Side-chain changes in a minibinder against an archaeal Fido domain protein

The target is a Fido domain-containing protein from an archaeon, and the sequence here may be just one domain of it. The site is a largely hydrophobic face formed by helices, together with neighbouring loops and the C-terminal tail. The binder is a 78-residue miniprotein with four helices. None of these binders has been made or tested, so every structure and every effect on binding is a computed prediction.

Target sequence: MRKEEVESLKKTIIDIHKFIIYNYGGEQGIRDEGGLYYFTYRLISHLYKTKDPFEIGAFVLKDLAQNHYFIDGNKRIAYMTTIFILYIKGHFLGLKYKDVVNFITQIADAKIRLYKIKKWLEEEAKIIKR

Starting binder sequence: MSSAIALIFMFLADRAPPDFTPEQRARRRAERRRLLREVLGEDVDLDAAEEAMEELQENPEEASDEAVALHDRLRRLA

A model of the two together, with the target as the first chain:
Amino acid sequence: MRKEEVESLKKTIIDIHKFIIYNYGGEQGIRDEGGLYYFTYRLISHLYKTKDPFEIGAFVLKDLAQNHYFIDGNKRIAYMTTIFILYIKGHFLGLKYKDVVNFITQIADAKIRLYKIKKWLEEEAKIIKR
Amino acid sequence: MSSAIALIFMFLADRAPPDFTPEQRARRRAERRRLLREVLGEDVDLDAAEEAMEELQENPEEASDEAVALHDRLRRLA
């Protein structure tokens, strides 16, 4: 895995966070840049190793919600990045942030195991007709 | 960030911000329509494109060929 590939995806994630803060408010900024790099490395690893969007989505939702890579918007970037990945992979999660924020808070507080997050995504997402 | 990614997030995010004023909602819709022109071309039928995106949100399992085609185009450009 090349450093340039990780830096490129990291930059994209940072840009998504800037979009989130611009549109939803909060303080811009990265709290843990090294941790964000490592998250990005692991996300690329998951994308190479599995075709299962719900495995990737559960990893993203849990890791971004829990690890506070950003000053603000950690729960929202966890939500937005997860629904984006599912969308790209042909699955639509139609739940609004306001309706899932309590669940995401429980994830952030380490109250929900990874396999439960994956099952929840599988149950709630809808396949986009082909 | 690419315009296709921004458009996808503007589209997905419209389900999220419950406390926008009418003026803020209008501004966001105007920005979404601007991105639609940038991504799909200046001659895009904006009403049809917005309707296709809404249809996909409401009934993804039974979406029209037009809505599915728009989804495919956006994800390729993202």

At the start, binder helix 1 lays I5, I8, F9 and L12 across a nonpolar patch made of the target's I16, F19, M80, I83, F84, Y87 and F92. The binder's P60 and E61, in the loop after helix 3, run along the target's tail. From helix 4, binder H71 and R75 hydrogen bond to the backbone of target Y87 and I88, while binder D72 forms a salt bridge with target R130.

Each candidate carries one mutation in the binder and is compared with the reference, meaning the best design up to that point. The starting binder is the first reference.

1. Next to the reference, the F11→G variant is predicted to bind the target worse. F11 sits in binder helix 1 and only grazes the target's Y87, and glycine there makes no consistent contact at all. So little is lost directly that the cause may lie within the binder. Glycine is a poor helix former, and it could loosen the helix that presents much of the hydrophobic binding face. F11 stays.

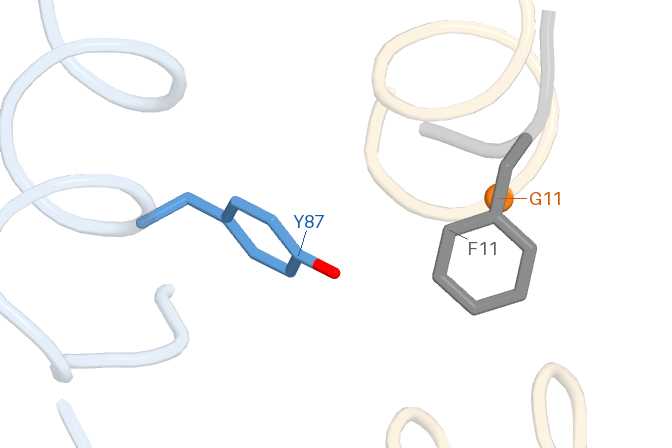
F11→G beside target Y87, with the old side chain in gray, the new one in orange and target residues in blue. Dashes in these pictures mark polar contacts in a single prediction; the text counts only contacts that most of the models share.

2. For I8→Y, the computed call on binding is strongly unfavorable. I8, also in helix 1, rests against the target's F84 and Y87. With tyrosine in its place, the binder no longer settles into any reliable pose, so there are no new contacts to interpret. A reasonable inference is that the space beside those rings suits a compact aliphatic group and cannot take a long, rigid phenol. The reference keeps I8.

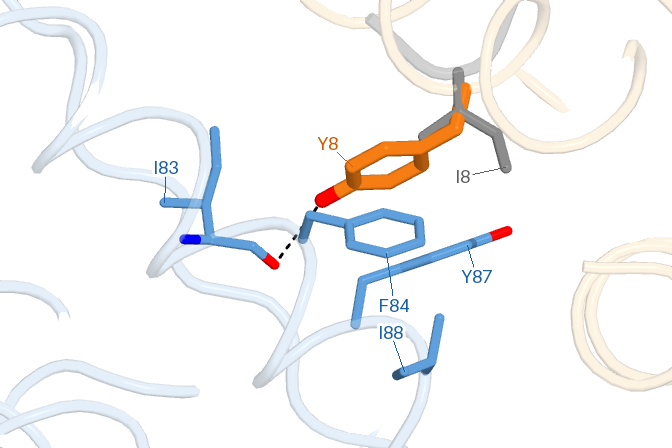
I8→Y, shown with target I83, F84, Y87 and I88.

3. A78→V comes out of the prediction as probably a better binder. This is the binder's last residue, just past helix 4, and as alanine it hardly reaches the target's F84 and I88. Valine packs against both, its extra methyl groups apparently covering nonpolar surface that alanine leaves open. Helix 1 gains as well: binder L12 now meets target F84, binder R15 forms a backbone-to-backbone hydrogen bond with target Y97, and binder A16 packs against that same tyrosine. V78 is carried forward in the new reference.

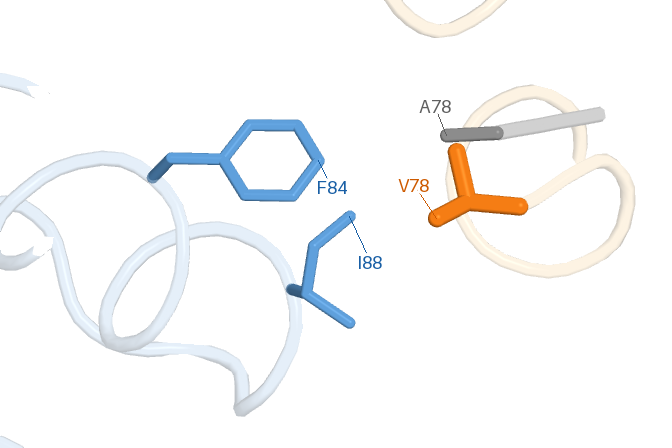
A78→V, shown with target F84 and I88.

4. Given I5→L, predicted binding drops. Both isomers pack against the target's F84 from the early part of helix 1, so the local contact does not explain the result. The losses are farther along the binder, where R15 and A16 let go of target Y97 and P18 leaves target Y24. Moving the branch point of the side chain may slightly alter how the helix sits, with the effect showing at its far end. I5 is retained.

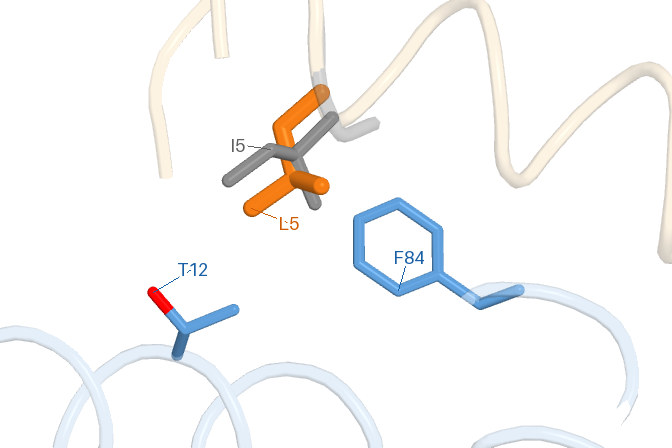
I5→L, shown with target T12 and F84.

5. Compared with the reference, the A63→Y variant is expected to bind far worse. A63 lies in the loop between binder helices 3 and 4, and its backbone hydrogen bonds to the target's K129. The tyrosine variant yields no dependable binding pose. Although tyrosine has the same backbone groups, its ring probably crowds the target's tail or reshapes the loop that holds those groups in place. Alanine stays.

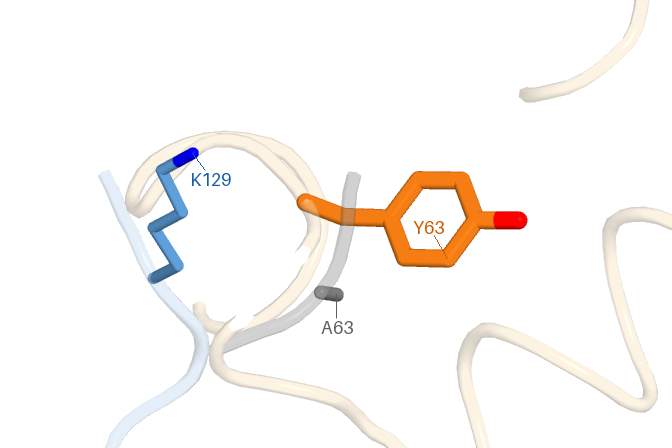
A63→Y near target K129, with the variant laid onto the earlier design's pose.

6. The modelled verdict on P60→Y is strongly unfavorable. In the same binder loop, P60 nestles against the target's F92, K126 and I128 and makes a backbone-to-backbone hydrogen bond with K129. With tyrosine, the prediction cannot place the binder with any confidence. Proline offers a small nonpolar ring and also restricts the backbone, so the mutation plausibly spoils both the fit and the loop shape, and this candidate cannot separate the two. P60 remains.

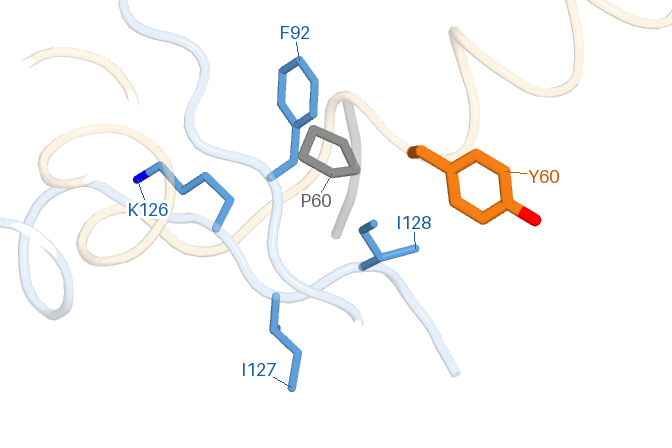
P60→Y laid onto the earlier design's pose, with target F92, K126, I127 and I128.

7. E61→Y is probably a worse binder, going by the model. The binder's loop residue E61 lies against target K126 and I127, and tyrosine keeps both contacts. Elsewhere, binder R15 loses its packing on target K96 and its hydrogen bonds to the backbone of G94 and Y97. The local contacts do not account for that distant change. Removing a negative charge beside a tail rich in lysine and arginine may contribute, though E61 has no salt bridge to lose. The reference is unchanged.

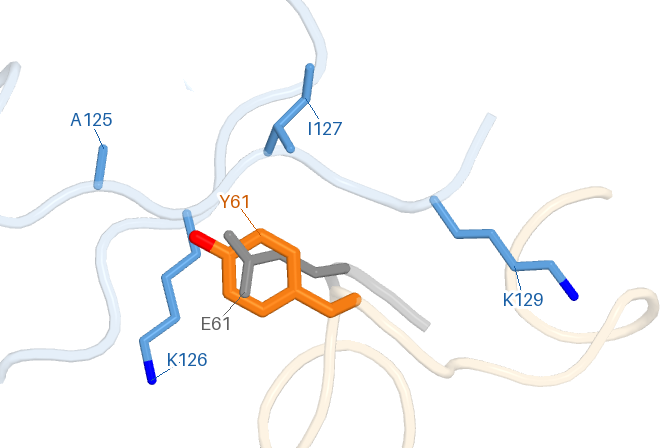
E61→Y, shown with target A125, K126, I127 and K129.

8. With A13→P, computed binding falls. A13, late in helix 1, packs against the target's F19, and its backbone hydrogen bonds to target Y24. The proline instead meets F92, G94, L95 and K96, on a different part of the target. Binder L12 loses target F84, and binder R15 loses target F92 and G94. Proline has no amide hydrogen to donate within a helix, so the likely reading is that it distorts helix 1 and changes how it docks. A13 is kept.

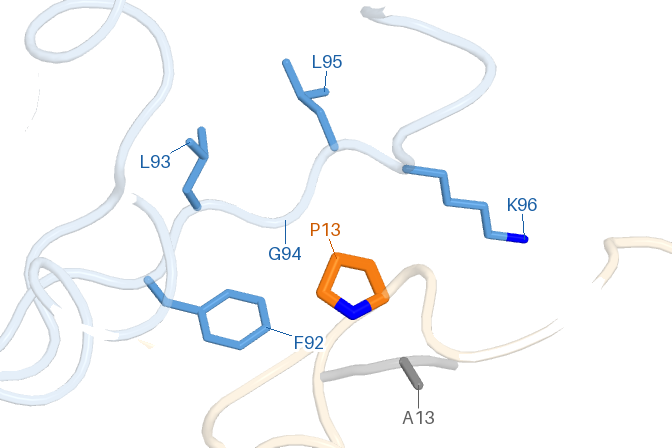
A13→P with the old binder laid onto the new pose, showing target F92, L93, G94, L95 and K96.

9. Set against the reference, the I8→V variant has weaker predicted binding. Valine still touches the target's F84 and Y87, and binder H71 gains a hydrogen bond to Y87. However, binder A13 loses its backbone hydrogen bond to target Y24, and binder R15 comes away from target G94 and K96. Being one carbon shorter, valine may let the helix settle a little differently. Together with the tyrosine result, this suggests a narrow size window at position 8, and isoleucine stays.

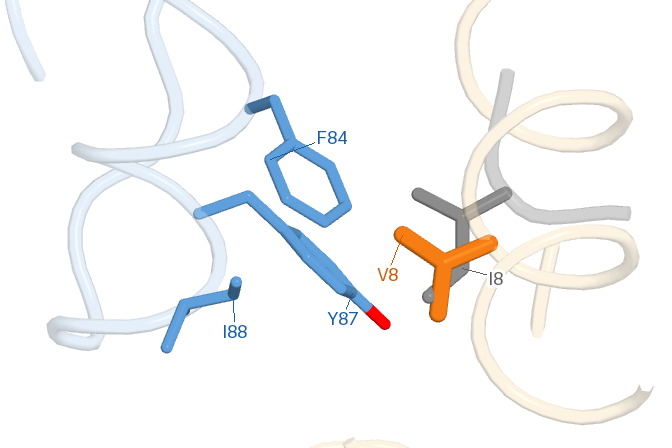
I8→V, shown with target F84, Y87 and I88.

10. On E61→D, the predicted call is unfavorable. Glutamate packs along the target's K126 and I127, whereas aspartate, shorter by a methylene, only brushes I127 and K129. The charge is preserved here and the packing fades, while tyrosine preserved the packing and removed the charge. Since both fare worse, this loop position may need glutamate's combination of reach, flexibility and charge. E61 remains in the reference.

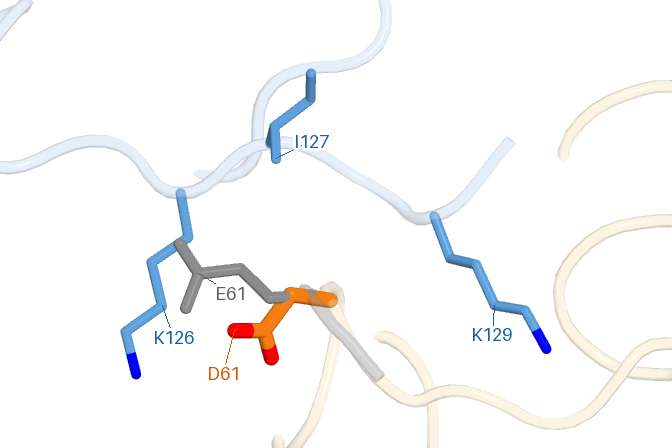
E61→D, shown with target K126, I127 and K129.

11. The prediction marks F9→L as probably a better binder. In the reference, F9 points from helix 1 toward the target's I16, M80 and F84. Leucine keeps I16, gives up M80 and F84, and picks up F19, while binder F11 now packs properly against target Y87. The smaller, more adaptable side chain seems to let the helix sit more comfortably on the patch, a reminder that fit can matter more than hydrophobic bulk. L9 joins V78 in the new reference.

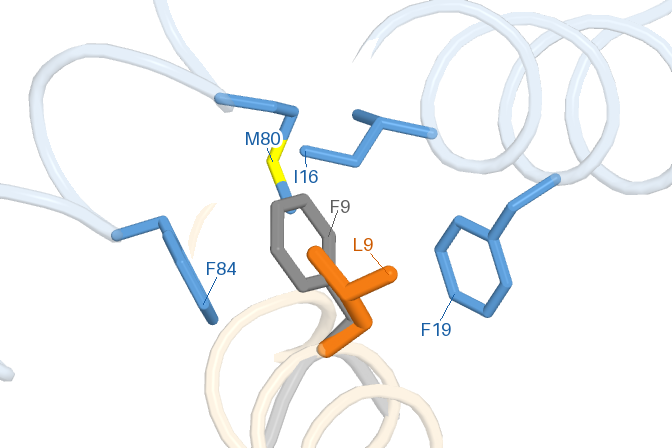
F9→L, shown with target I16, F19, M80 and F84.

12. Expected binding, given L9→Y, drops sharply. Tyrosine leaves the target's I16 and F19 for F84 and Y87, and the whole pose shifts. Binder S3 now packs against and hydrogen bonds to target D15, and binder A6 reaches target I16. Meanwhile binder M1 loses D15, and binder I5 and I8 both lose F84. Phenylalanine was accommodated at this position, so the ring alone is unlikely to be the cause. The added hydroxyl probably makes the side chain too long and too polar for the spot. L9 stays.

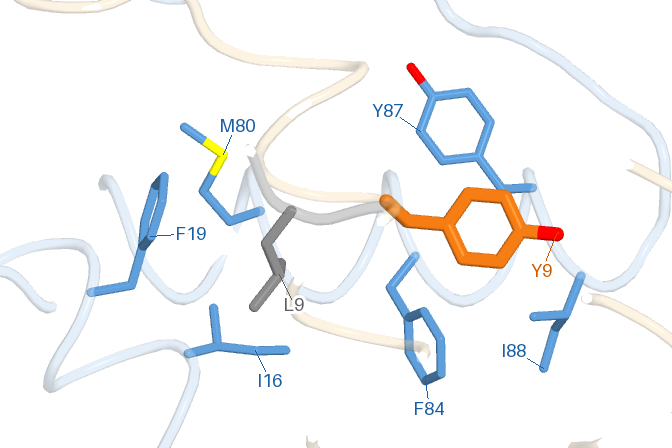
L9→Y, shown with target I16, F19, M80, F84, Y87 and I88.

13. The D72→E variant and the reference are predicted to bind about equally well. From binder helix 4, either acid forms a salt bridge with R130, the target's last residue. An arginine at a chain end is likely mobile enough to meet a carboxylate at either distance, which would explain why length matters so little here. With no clear gain, D72 is kept.

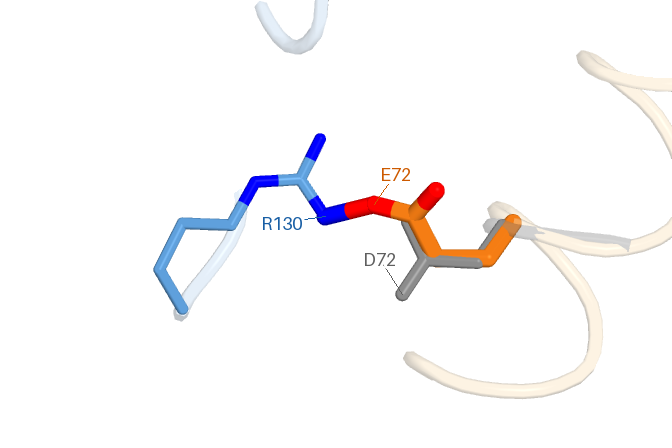
D72→E, shown with target R130.

14. For P18→F, the modelled effect on binding is unfavorable. P18 sits in the loop after binder helix 1, against the target's N23 and Y24. Phenylalanine holds on to Y24 but loses N23, and binder A16 loses its backbone hydrogen bond to Y24. Proline may be holding the turn in a useful shape, and a larger hydrophobic surface does not appear to make up for releasing it. P18 remains.

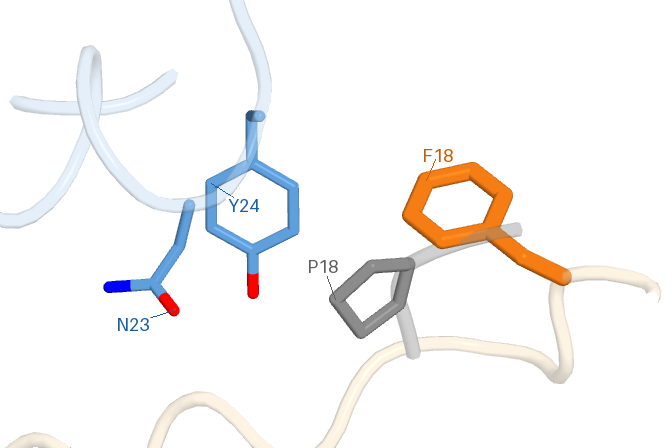
P18→F with the old binder laid onto the new pose, showing target N23 and Y24.

15. P17→M reads as probably a better binder in the prediction. P17, in the same loop, scarcely touches the target's Y24. Methionine reaches in to pack against Y24, R76, M80 and Y97, and its long, flexible side chain seems to fill a recess that proline cannot reach. Binder L9 gains target F84, and binder A13 gains packing on target Y24 and M80. There are costs: binder A16 loses its backbone hydrogen bond to Y24, binder P18 leaves Y24, and binder L56 leaves target Y87. M17 is carried forward with L9 and V78.

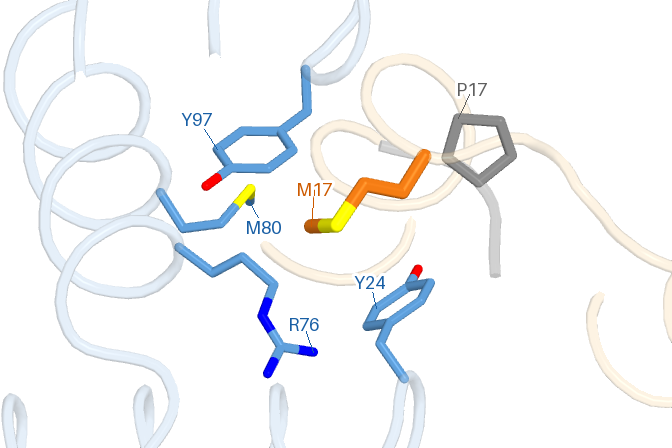
P17→M, shown with target Y24, R76, M80 and Y97.

16. With M17→F, predicted binding stays roughly level. Phenylalanine meets the same target residues as methionine, namely Y24, R76, M80 and Y97, although binder A13 loses its backbone hydrogen bond to Y24. The recess appears to want a large nonpolar side chain, with little preference between a flexible chain and a ring. The reference keeps M17.

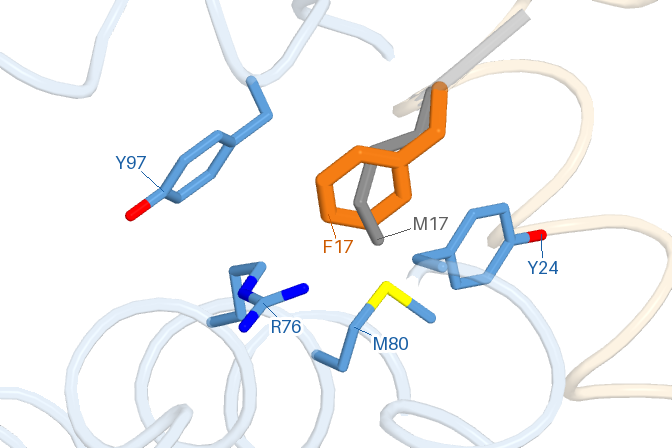
M17→F, shown with target Y24, R76, M80 and Y97.

The best design overall combines F9→L, P17→M and A78→V. Its predicted binding is far better than that of the starting binder, and its interface is modelled with confidence.

Final binder sequence: MSSAIALILMFLADRAMPDFTPEQRARRRAERRRLLREVLGEDVDLDAAEEAMEELQENPEEASDEAVALHDRLRRLV

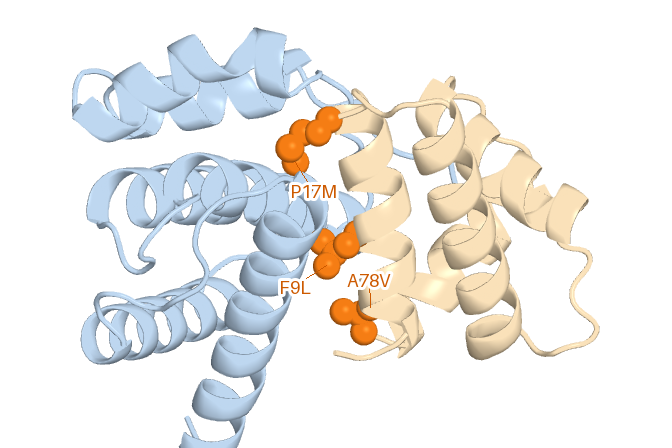
The whole final complex, with the target in pale blue, the binder in pale orange and the side chains that differ from the start as orange spheres.

For this target, the predictions favor a binder that covers the hydrophobic face with closely fitting side chains on an intact helix 1. Binder I5 and I8 are preferred as isoleucines against target F84, with I8 also meeting Y87, and leucine suits position 9 against target I16, F19 and F84. Binder L12 and A13 complete that face. Coverage extends usefully with methionine or phenylalanine at binder position 17, among target Y24, R76, M80 and Y97, and with valine at position 78, against target F84 and I88.

Along the target's tail, the predictions favor keeping binder P60, E61 and A63, and either acid at position 72 opposite target R130. Binder H71 and R75 keep their hydrogen bonds to the target's backbone, though neither is varied here. The changes to avoid in the binder are glycine at 11 or proline at 13 within helix 1, phenylalanine in place of P18, shorter side chains at 8 or 61, and tyrosine at 61. Above all, tyrosine at 8, 9, 60 or 63 is predicted to displace the binder or leave it without a reliable pose.